Nanobody variants against halocyanin

Target, halocyanin from Halobacteriales (possibly a single domain of it): MSASGFLPYRVETKVGETLRFVNTNSRLHTVTAYQDRIPEDADYFASGGFETEKEARDAWVKRLGGALGTGETFEYTFSVAGTYHYFCVPHEIGGMVGIIEVRD

Starting nanobody, numbered sequentially along the chain, as is the target: QVQLQESGGGLVQAGGSLRLSCKASGIISSIDYLTWYRQAPGKERELVALITNKDPTYTVDSVKGRFTISRDNVQNTVYLEMNNLKPEDTAVYYCNAERLRLLEDYWGQGTQVTVSS

Predicted starting complex, target first:
């Protein structure tokens, strides 16, 4: 993660592989899925372990929930193939979004 | 444009306290996050504490319980109250203001904090 975006913007991976999101800068970030933009049968994912997008957004607004500081990581293993759209809660308005393509 | 000016730094003995101030000018209602960073010699700048325009604060673990960030909206000033200071807190402390919609942030010039053992 960078101050202005996810790098790379698009990541390809396979079912069963674990992705590690690393905050490499001094700002706080989150990794937060768009609940309506992940495969139908996929589990929701967010840094902080929230189960819905609403829960993840509310946690950030109320207590900065899901925050990843410098060098902190969030890891996730994808079990359903498809396209996953995600974002950083505080920096979404500035275009901090990303795409994960998970293949069989 | 936002101009930021830090003040309140200085030399203090370990165990002592300081209160840093950061006065903002120009843009009052558009600042989303106000953050204190610090940079020790030869090290990268690190986030110390952040306050949002809605109340929540974040404080890095190394200063949790010792440092408190606060905001005075009338005076457009952000404070960092530093208690039980340790030599490892020695650094230049910077104030930062972030306006998310404009992808802009602003930095002050910094204030030196030196903690003697």
């Amino acid at each position: 993660m960078s101050a202005s975006g996810f790098l790379p913007y698009r990541v390809e991976t396979k079912v069963g592989e674990t992705l590690r999101f690393v905050n490499t800068n001094s700002r706080l970030h989150t990794v937060t899925a768009y609940q309506d933009r992940i495969p139908e049968d996929a589990d929701y994912f967010a840094s902080g372990g929230f189960e819905t997008e609403k829960e993840a957004r509310d946690a950030w607004v109320k207590r900065l929930g899901g925050a990843l500081g410098t060098g902190e990581t969030f890891e996730y293993t994808f079990s359903v193939a498809g396209t996953y759209h995600y974002f950083c809660v505080p920096h979404e308005i500035g275009g901090m979004v990303g795409i994960i393509e998970v293949r069989d | 444009q936002v101009q930021l000016q830090e003040s309140g730094g200085g030399l203090v003995q370990a165990g002592g306290s300081l209160r840093l101030s950061c006065k903002a000018s120009g843009i009052i209602s558009s600042i989303d996050y106000l953050t204190w960073y610090r940079q020790a010699p030869g090290k990268e700048r690190e986030l110390v504490a952040l306050i949002t325009n809605k109340d929540p604060t974040y404080t890095v673990d190394s200063v949790k319980g010792r440092f408190t960030i606060s905001r005075d909206n009338v005076q457009n000033t952000v404070y960092l109250e530093m208690n039980n200071l340790k030599p490892e807190d020695t650094a230049v402390y910077y104030c930062n203001a972030e306006r998310l919609r404009l992808l802009e942030d602003y930095w002050g010039q910094g204030t030196q904090v030196t903690v003697s053992s």

Every structure and binding outcome here came from computed predictions, and none was measured.

Variant 1. The first edits were E98→D + L103→S, both in the binder's CDR3, with the starting design as the parent sequence. E98 had formed a salt bridge with target R27 and a hydrogen bond to target H91, while L103 lay against target G94. Predicted affinity diminished versus the parent sequence, and both edits were dropped. The variant could not be placed reliably on the target. Aspartate keeps the charge but is one carbon shorter, so it may have fallen short of its partners, while serine gives up a nonpolar surface.

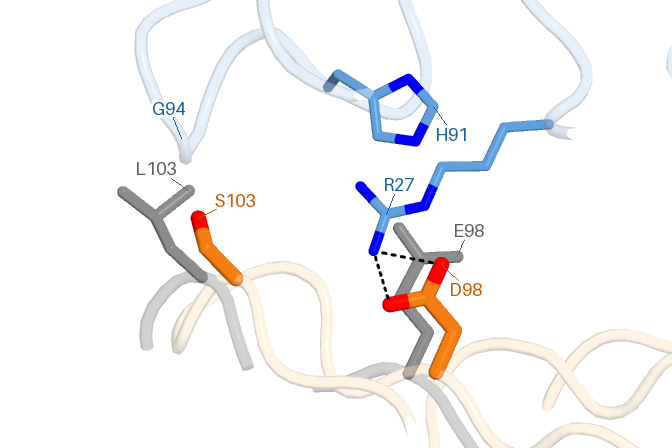
E98→D + L103→S near target R27, H91 and G94, with old side chains in gray, new ones in orange and target residues in blue. The close-ups each come from a single predicted structure, whose polar contacts are dashed; the text goes by what most predictions agree on, which may be fewer bonds.

Variant 2. In P56→A + R101→K, the CDR2 proline had rested against target K62 and L64, and the CDR3 arginine against target I93. This variant was predicted to engage the target more strongly than the parent sequence did, and it became the new parent. A56 contacted target R63 and L64, K101 kept the contact with I93, and binder K54 gained one with target V61. Removing the proline ring may have let CDR2 settle against the end of the target's W60–K62 helix, although the lysine could also have contributed.

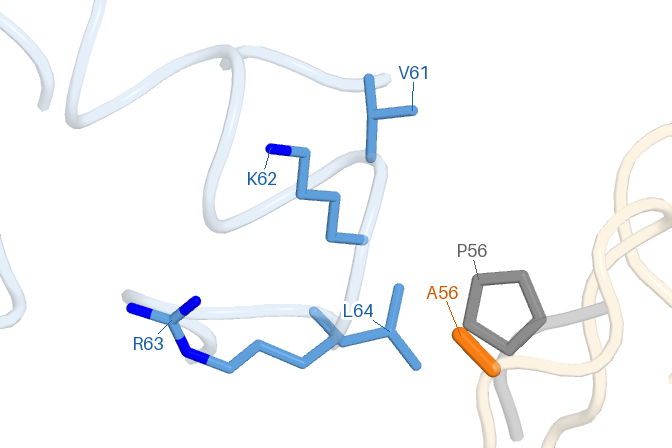
P56→A with target V61, K62, R63 and L64.

Variant 3. Next came Y33→F + L100→M. In CDR1, Y33 had hydrogen-bonded to target W60 and lain against both W60 and P90; in CDR3, L100 also touched P90. The predicted result for binding was a large loss relative to the parent sequence, which was kept. No dependable binding geometry emerged. Phenylalanine lacks the hydroxyl that tyrosine uses for hydrogen bonding, and methionine is more flexible than leucine, so either edit could have loosened the fit around target P90.

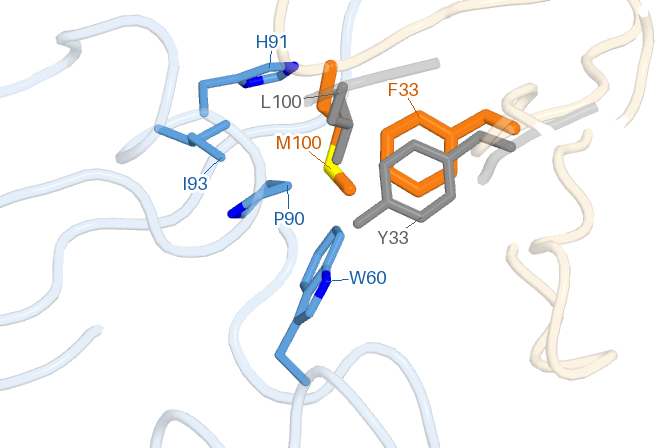
Y33→F + L100→M with target W60, P90, H91 and I93.

Variant 4. Y33→W + A56→S changed the tyrosine beside target W60 and P90 and the alanine beside target R63 and L64. With these edits, affinity was expected to decrease sharply, and neither was retained. The modelled arrangement was too uncertain to assign contacts. Tryptophan is aromatic and can donate a hydrogen bond, but it is bulkier than tyrosine and holds its donor elsewhere. Serine, meanwhile, would bring a polar group close to the target's leucine.

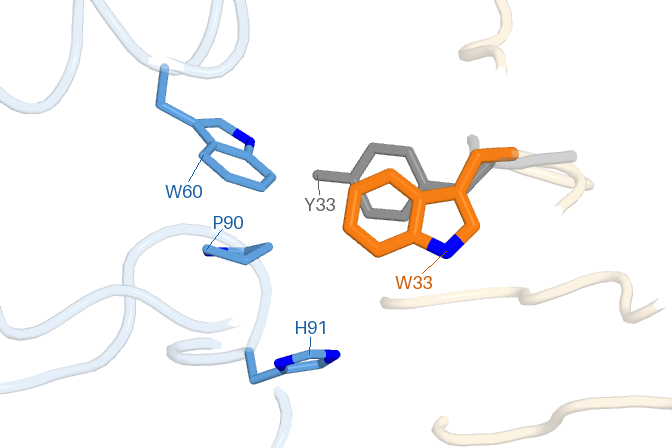
Y33→W with target W60, P90 and H91.

Variant 5. Y33→F + Y58→R replaced two binder tyrosines, one hydrogen-bonded to target W60 and the other, in CDR2, lying against target L28 and A67. By prediction, this binder might well bind far less avidly than the parent sequence, so it was set aside. Its position on the target was unresolved. Besides the missing hydroxyl at 33, a flexible, charged arginine was probably a poor substitute for a flat ring on two nonpolar loop residues.

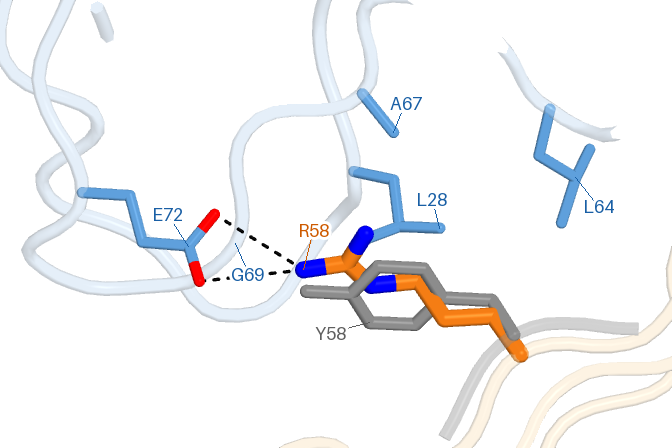
Y58→R with target L28, L64, A67, G69 and E72.

Variant 6. The edits A56→T + L100→Y involved the binder's contacts with target R63 and L64 and with target P90, respectively. When they were applied, computed binding went down steeply, and the parent sequence stayed. There was no trustworthy complex to inspect. Threonine branches close to the backbone and tyrosine is much longer than leucine, so crowding at either site was plausible.

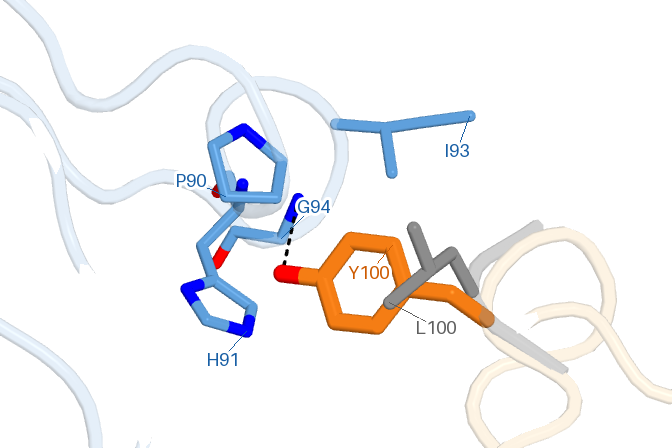
L100→Y with target P90, H91, I93 and G94.

Variant 7. T57→A + Y58→H altered neighbouring CDR2 residues. T57 had only grazed target L64, whereas Y58 lay against target L28 and A67. Predicted affinity fell below that of the parent sequence, and the pair was discarded. The binding mode was uncertain. Histidine is smaller and more polar than tyrosine but still a flat ring, which might explain why the loss was milder than in variant 5, though the accompanying edits differed too.

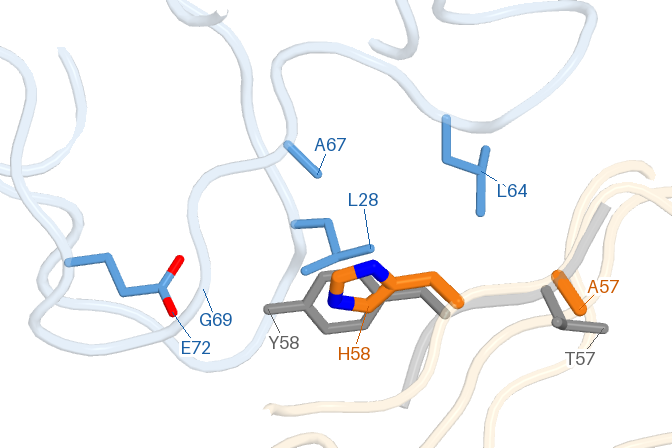
Y58→H + T57→A with target L28, L64, A67, G69 and E72.

Variant 8. In T52→W + Y58→R, the CDR2 threonine had contacted target L64, and the tyrosine had covered target L28 and A67. The variant was predicted to engage the target far less strongly than the parent sequence did and was not kept. No reliable placement was found. There may have been no room for tryptophan beside L64, but Y58→R had already appeared in a large loss, so the tryptophan's own effect remained unknown.

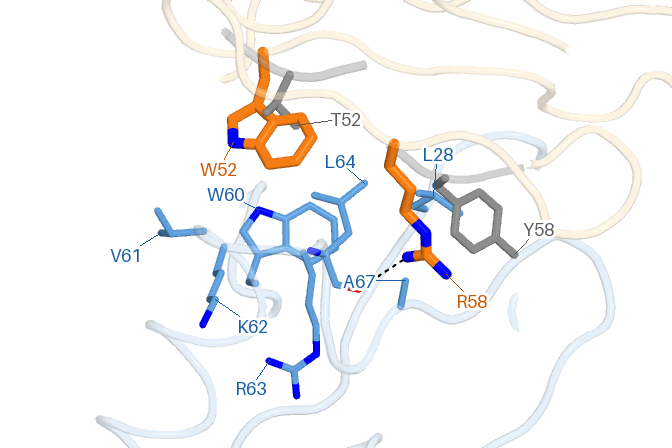
Y58→R + T52→W with target L28, A67 and the stretch from W60 to L64.

Variant 9. L50→Y + T57→E changed two CDR2 residues with light contacts: L50 had brushed target L28 and L64, and T57 had brushed L64. For predicted binding, the result was a large loss against the parent sequence, and both edits were dropped. The variant had no well-defined position on the target. A light contact need not mean spare room: tyrosine may have been too large near the two target leucines, and glutamate would have brought a charge toward that nonpolar patch.

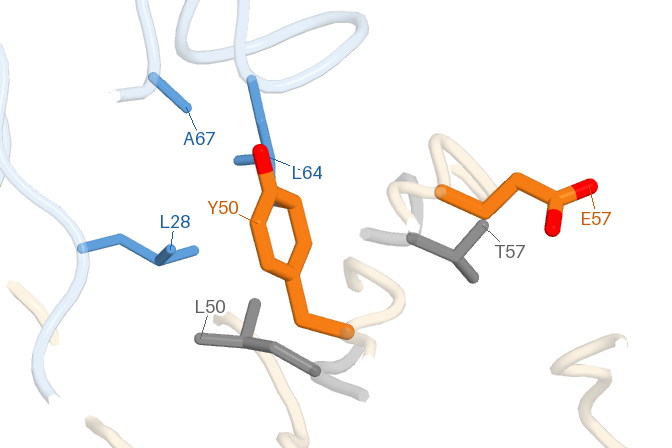
L50→Y + T57→E with target L28, L64 and A67.

Variant 10. L50→Y + L100→M replaced the binder leucine at the edge of target L28 and L64 and the one on target P90. Affinity was expected to decrease greatly, so the parent sequence was unchanged. The prediction again left the contacts undetermined. Both new residues remained largely hydrophobic, which suggested that shape mattered at one or both sites. Each edit had now featured in large losses with different partners, but neither had been tried alone.

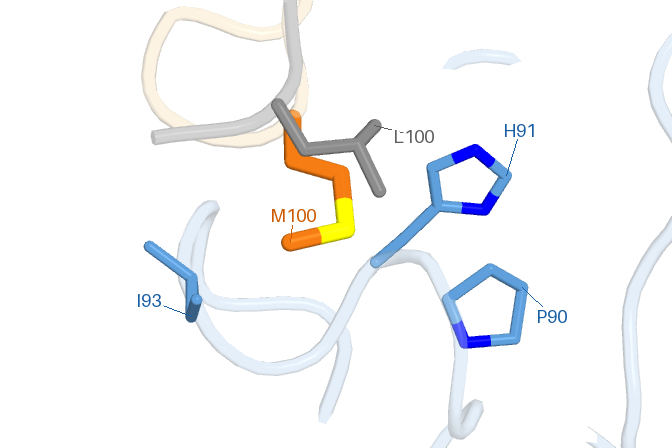
L100→M with target P90, H91 and I93.

Variant 11. Y33→E + Y58→I removed the binder's ring beside target W60 and P90 along with its ring on target L28 and A67. The prediction was that this variant might well bind much less avidly than the parent sequence, and it was not carried forward. No credible complex was obtained. Glutamate can accept a hydrogen bond and isoleucine is nonpolar, but neither offers the broad, flat face that these sites may have needed.

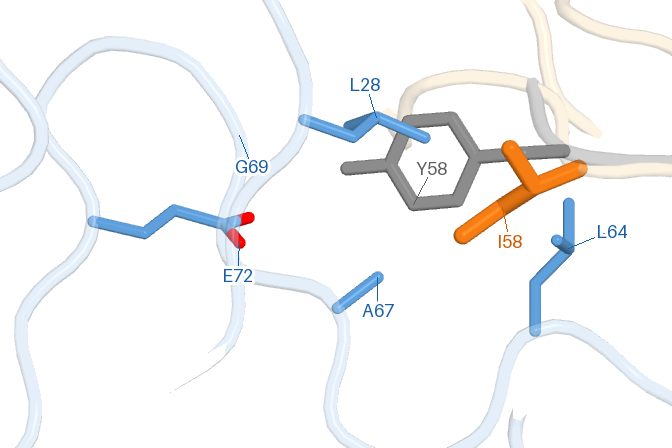
Y58→I with target L28, L64, A67, G69 and E72.

Variant 12. In K54→I + R99→L, the CDR2 lysine had lain against target V61, while the CDR3 arginine had made no consistent target contact. With the edits applied, computed binding went up, and the variant became the parent sequence. I54 touched target V61 and K62 only lightly, and L99 made no lasting contact, so the contacts did not explain the gain. Removing two positive charges may have eased the approach to a site bearing target R27, K62 and R63, and isoleucine is a reasonable nonpolar neighbour for V61.

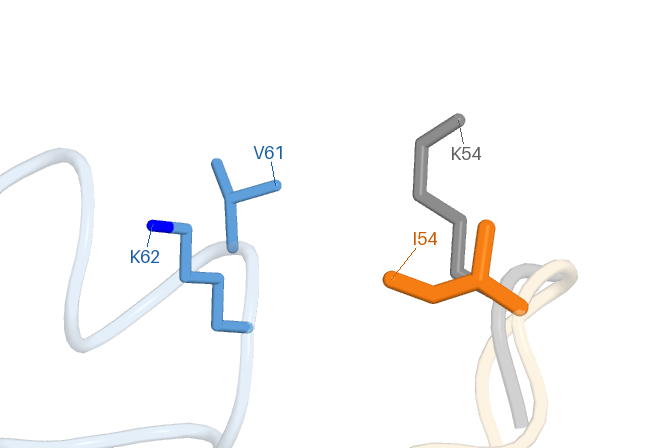
K54→I with target V61 and K62.

Variant 13. E98→W + L100→M changed the CDR3 glutamate that paired with target R27 and H91 and the leucine on target P90. Predicted affinity was greatly diminished versus the parent sequence, which remained in place. The variant's placement was unreliable. Tryptophan cannot form the salt bridge and would add considerable bulk at a polar site. That was a likely cost, although L100→M had also been present in other large losses.

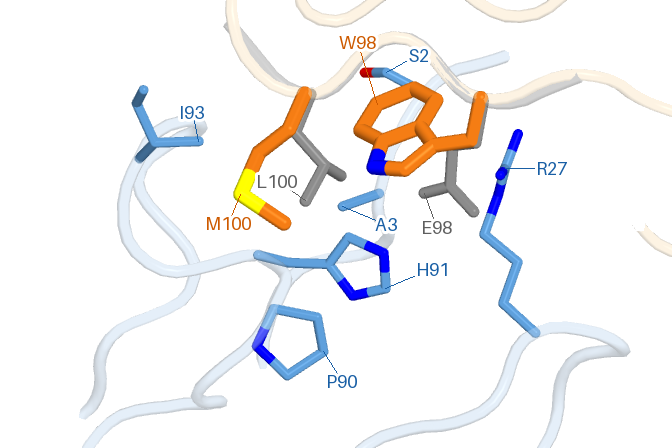
E98→W + L100→M laid onto the earlier design's pose, with target R27, P90, H91 and I93 among the residues drawn.

Variant 14. L100→E + L103→F replaced two CDR3 leucines, which in this parent contacted target P90 and I93, respectively. The variant was predicted to engage the target less strongly than the parent sequence did and was discarded. E100 still touched P90, but F103 lay against target G94 instead of I93, and binder K101 also lost its contact with I93. The larger ring may have shifted the loop away from this hydrophobic residue, and a carboxylate beside P90 may have added a cost.

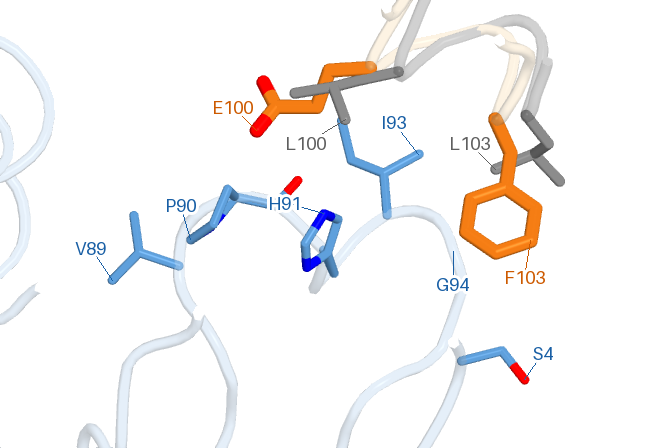
L100→E + L103→F with target S4, V89, P90, H91, I93 and G94.

Variant 15. T52→S + D55→G shortened two CDR2 side chains. T52 had contacted target L64, and D55 had no persistent target partner. The predicted result for binding was a gain over the parent sequence, and both edits were carried forward. Neither S52 nor G55 made a consistent target contact, so the contacts offered no explanation. Glycine tolerates backbone angles that strain other residues and serine takes less room than threonine, so the loop may have adopted its bound shape more easily.

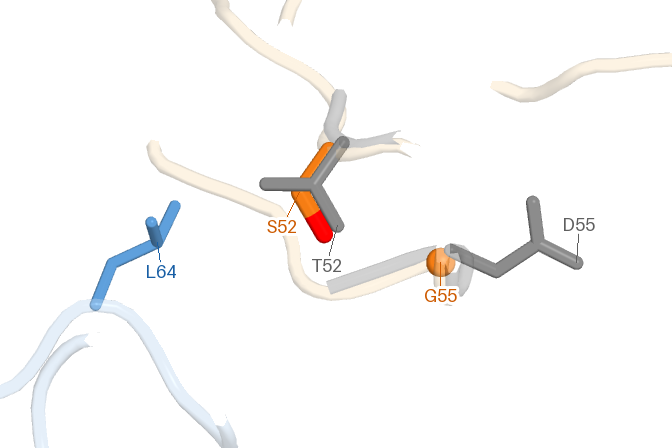
T52→S + D55→G with target L64.

Variant 16. Y33→R + L100→M changed the tyrosine that hydrogen-bonded to target W60 and lay against W60 and P90, together with the leucine on P90. Affinity was expected to drop sharply, and the edits were not retained. R33 hydrogen-bonded to the backbone of target P90 but no longer contacted W60. M100 moved to target H91 and I93, and binder K101 lost I93. The new contacts apparently did not make up for the original ring and leucine fitted around W60 and P90.

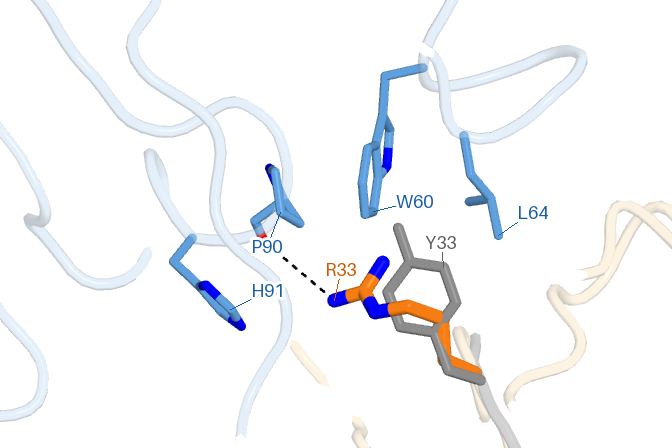
Y33→R with target W60, L64, P90 and H91.

Variant 17. Y58→P + L103→P put proline in place of the binder residues on target L28 and A67 and on target I93. As modelled, this binder might well bind far less avidly than the parent sequence, and it was dropped. How it would sit on the target was unclear. Proline restricts the backbone and lacks an amide hydrogen, so it may have distorted CDR2 or CDR3 while also removing larger contact side chains.

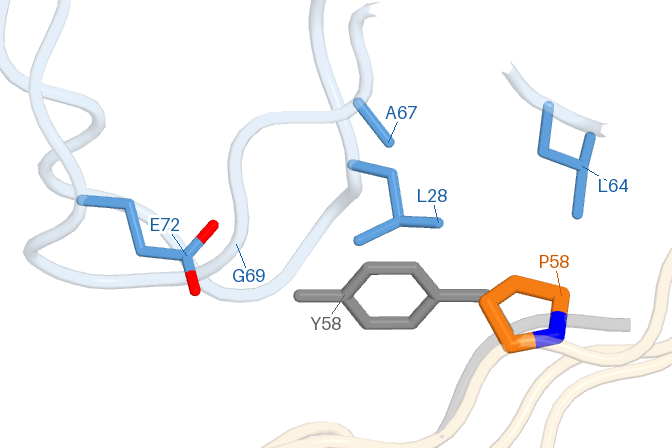
Y58→P laid onto the earlier design's pose, with target L28, L64, A67, G69 and E72.

Variant 18. Y33→F + A56→V edited the tyrosine at target W60 and P90 and the alanine at target R63 and L64. Once these were applied, computed binding went down steeply, leaving the parent sequence as it was. F33 still lay against W60, but the hydrogen bond and the P90 contact were gone. V56 kept both of alanine's partners, yet binder L50 lost target L64 and binder Y58 lost target A67. The branched valine may have pushed CDR2 outward, compounding the loss of the hydroxyl.

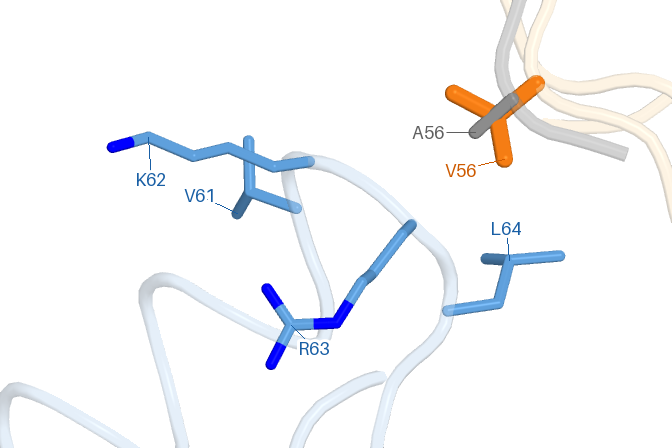
A56→V with target V61, K62, R63 and L64.

Variant 19. A56→K + E98→D changed the alanine beside target R63 and L64 and the glutamate bound to target R27 and H91. Predicted affinity fell far below that of the parent sequence, and neither edit was kept. No secure binding geometry was obtained. Lysine would place a long, positive side chain near target K62 and R63, and aspartate may again have lacked reach. The loss was larger than with E98→D in variant 1, although the parent and the accompanying edit both differed.

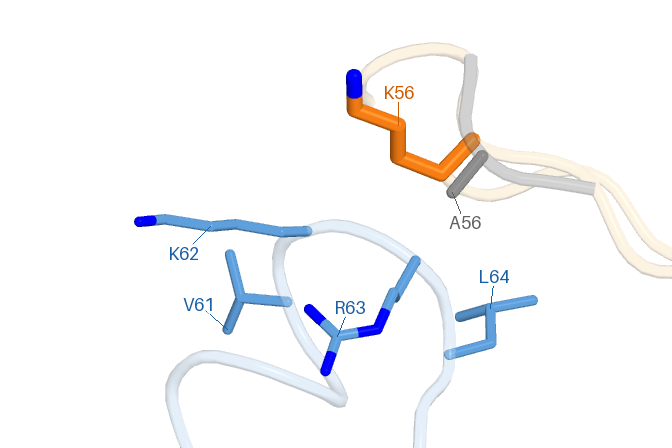
A56→K with target V61, K62, R63 and L64.

The best design overall was variant 15, carrying T52→S + K54→I + D55→G + P56→A + R99→L + R101→K. It was predicted to bind far better than the starting nanobody, with moderate confidence in the modelled interface.

Final sequence: QVQLQESGGGLVQAGGSLRLSCKASGIISSIDYLTWYRQAPGKERELVALISNIGATYTVDSVKGRFTISRDNVQNTVYLEMNNLKPEDTAVYYCNAELLKLLEDYWGQGTQVTVSS

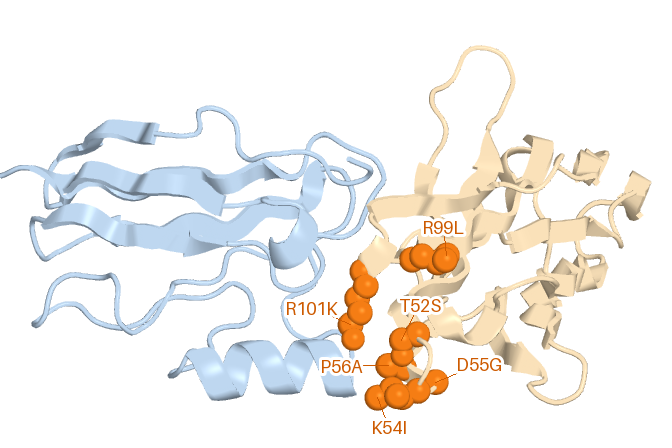
The whole final complex, with the target in pale blue, the binder in pale orange and the side chains that differ from the start as orange spheres.

Because edits always came in pairs, the preferences at single positions are inferences. For this target, the predictions favored two binder tyrosines: Y33, with its ring against target W60 and P90 and a hydrogen bond to W60, and Y58, over target L28 and A67. They also favored glutamate at binder position 98, long enough to reach both target R27 and H91, with binder D105 supplying another salt bridge to R27. Around these, leucine suited binder position 100 on target P90, while binder L103 and K101 covered target I93.

In CDR2, the predictions favored leucine at 50 against target L28 and L64, isoleucine at 54 against target V61 and K62, and small residues at 52, 55 and 56, with A56 fitting beside target R63 and L64. In the framework, binder Y37 and L47 contacted target S26 and L28, and binder D61 sat near the like-charged target E72; none of these was varied.

The predictions disfavored every variant that replaced binder Y33, Y58, E98, L100 or L103, even with a similar residue, and every variant that added bulk at 50, 52 or A56. They favored keeping the aromatic, acidic and leucine anchors intact and making modest changes in the loops around them.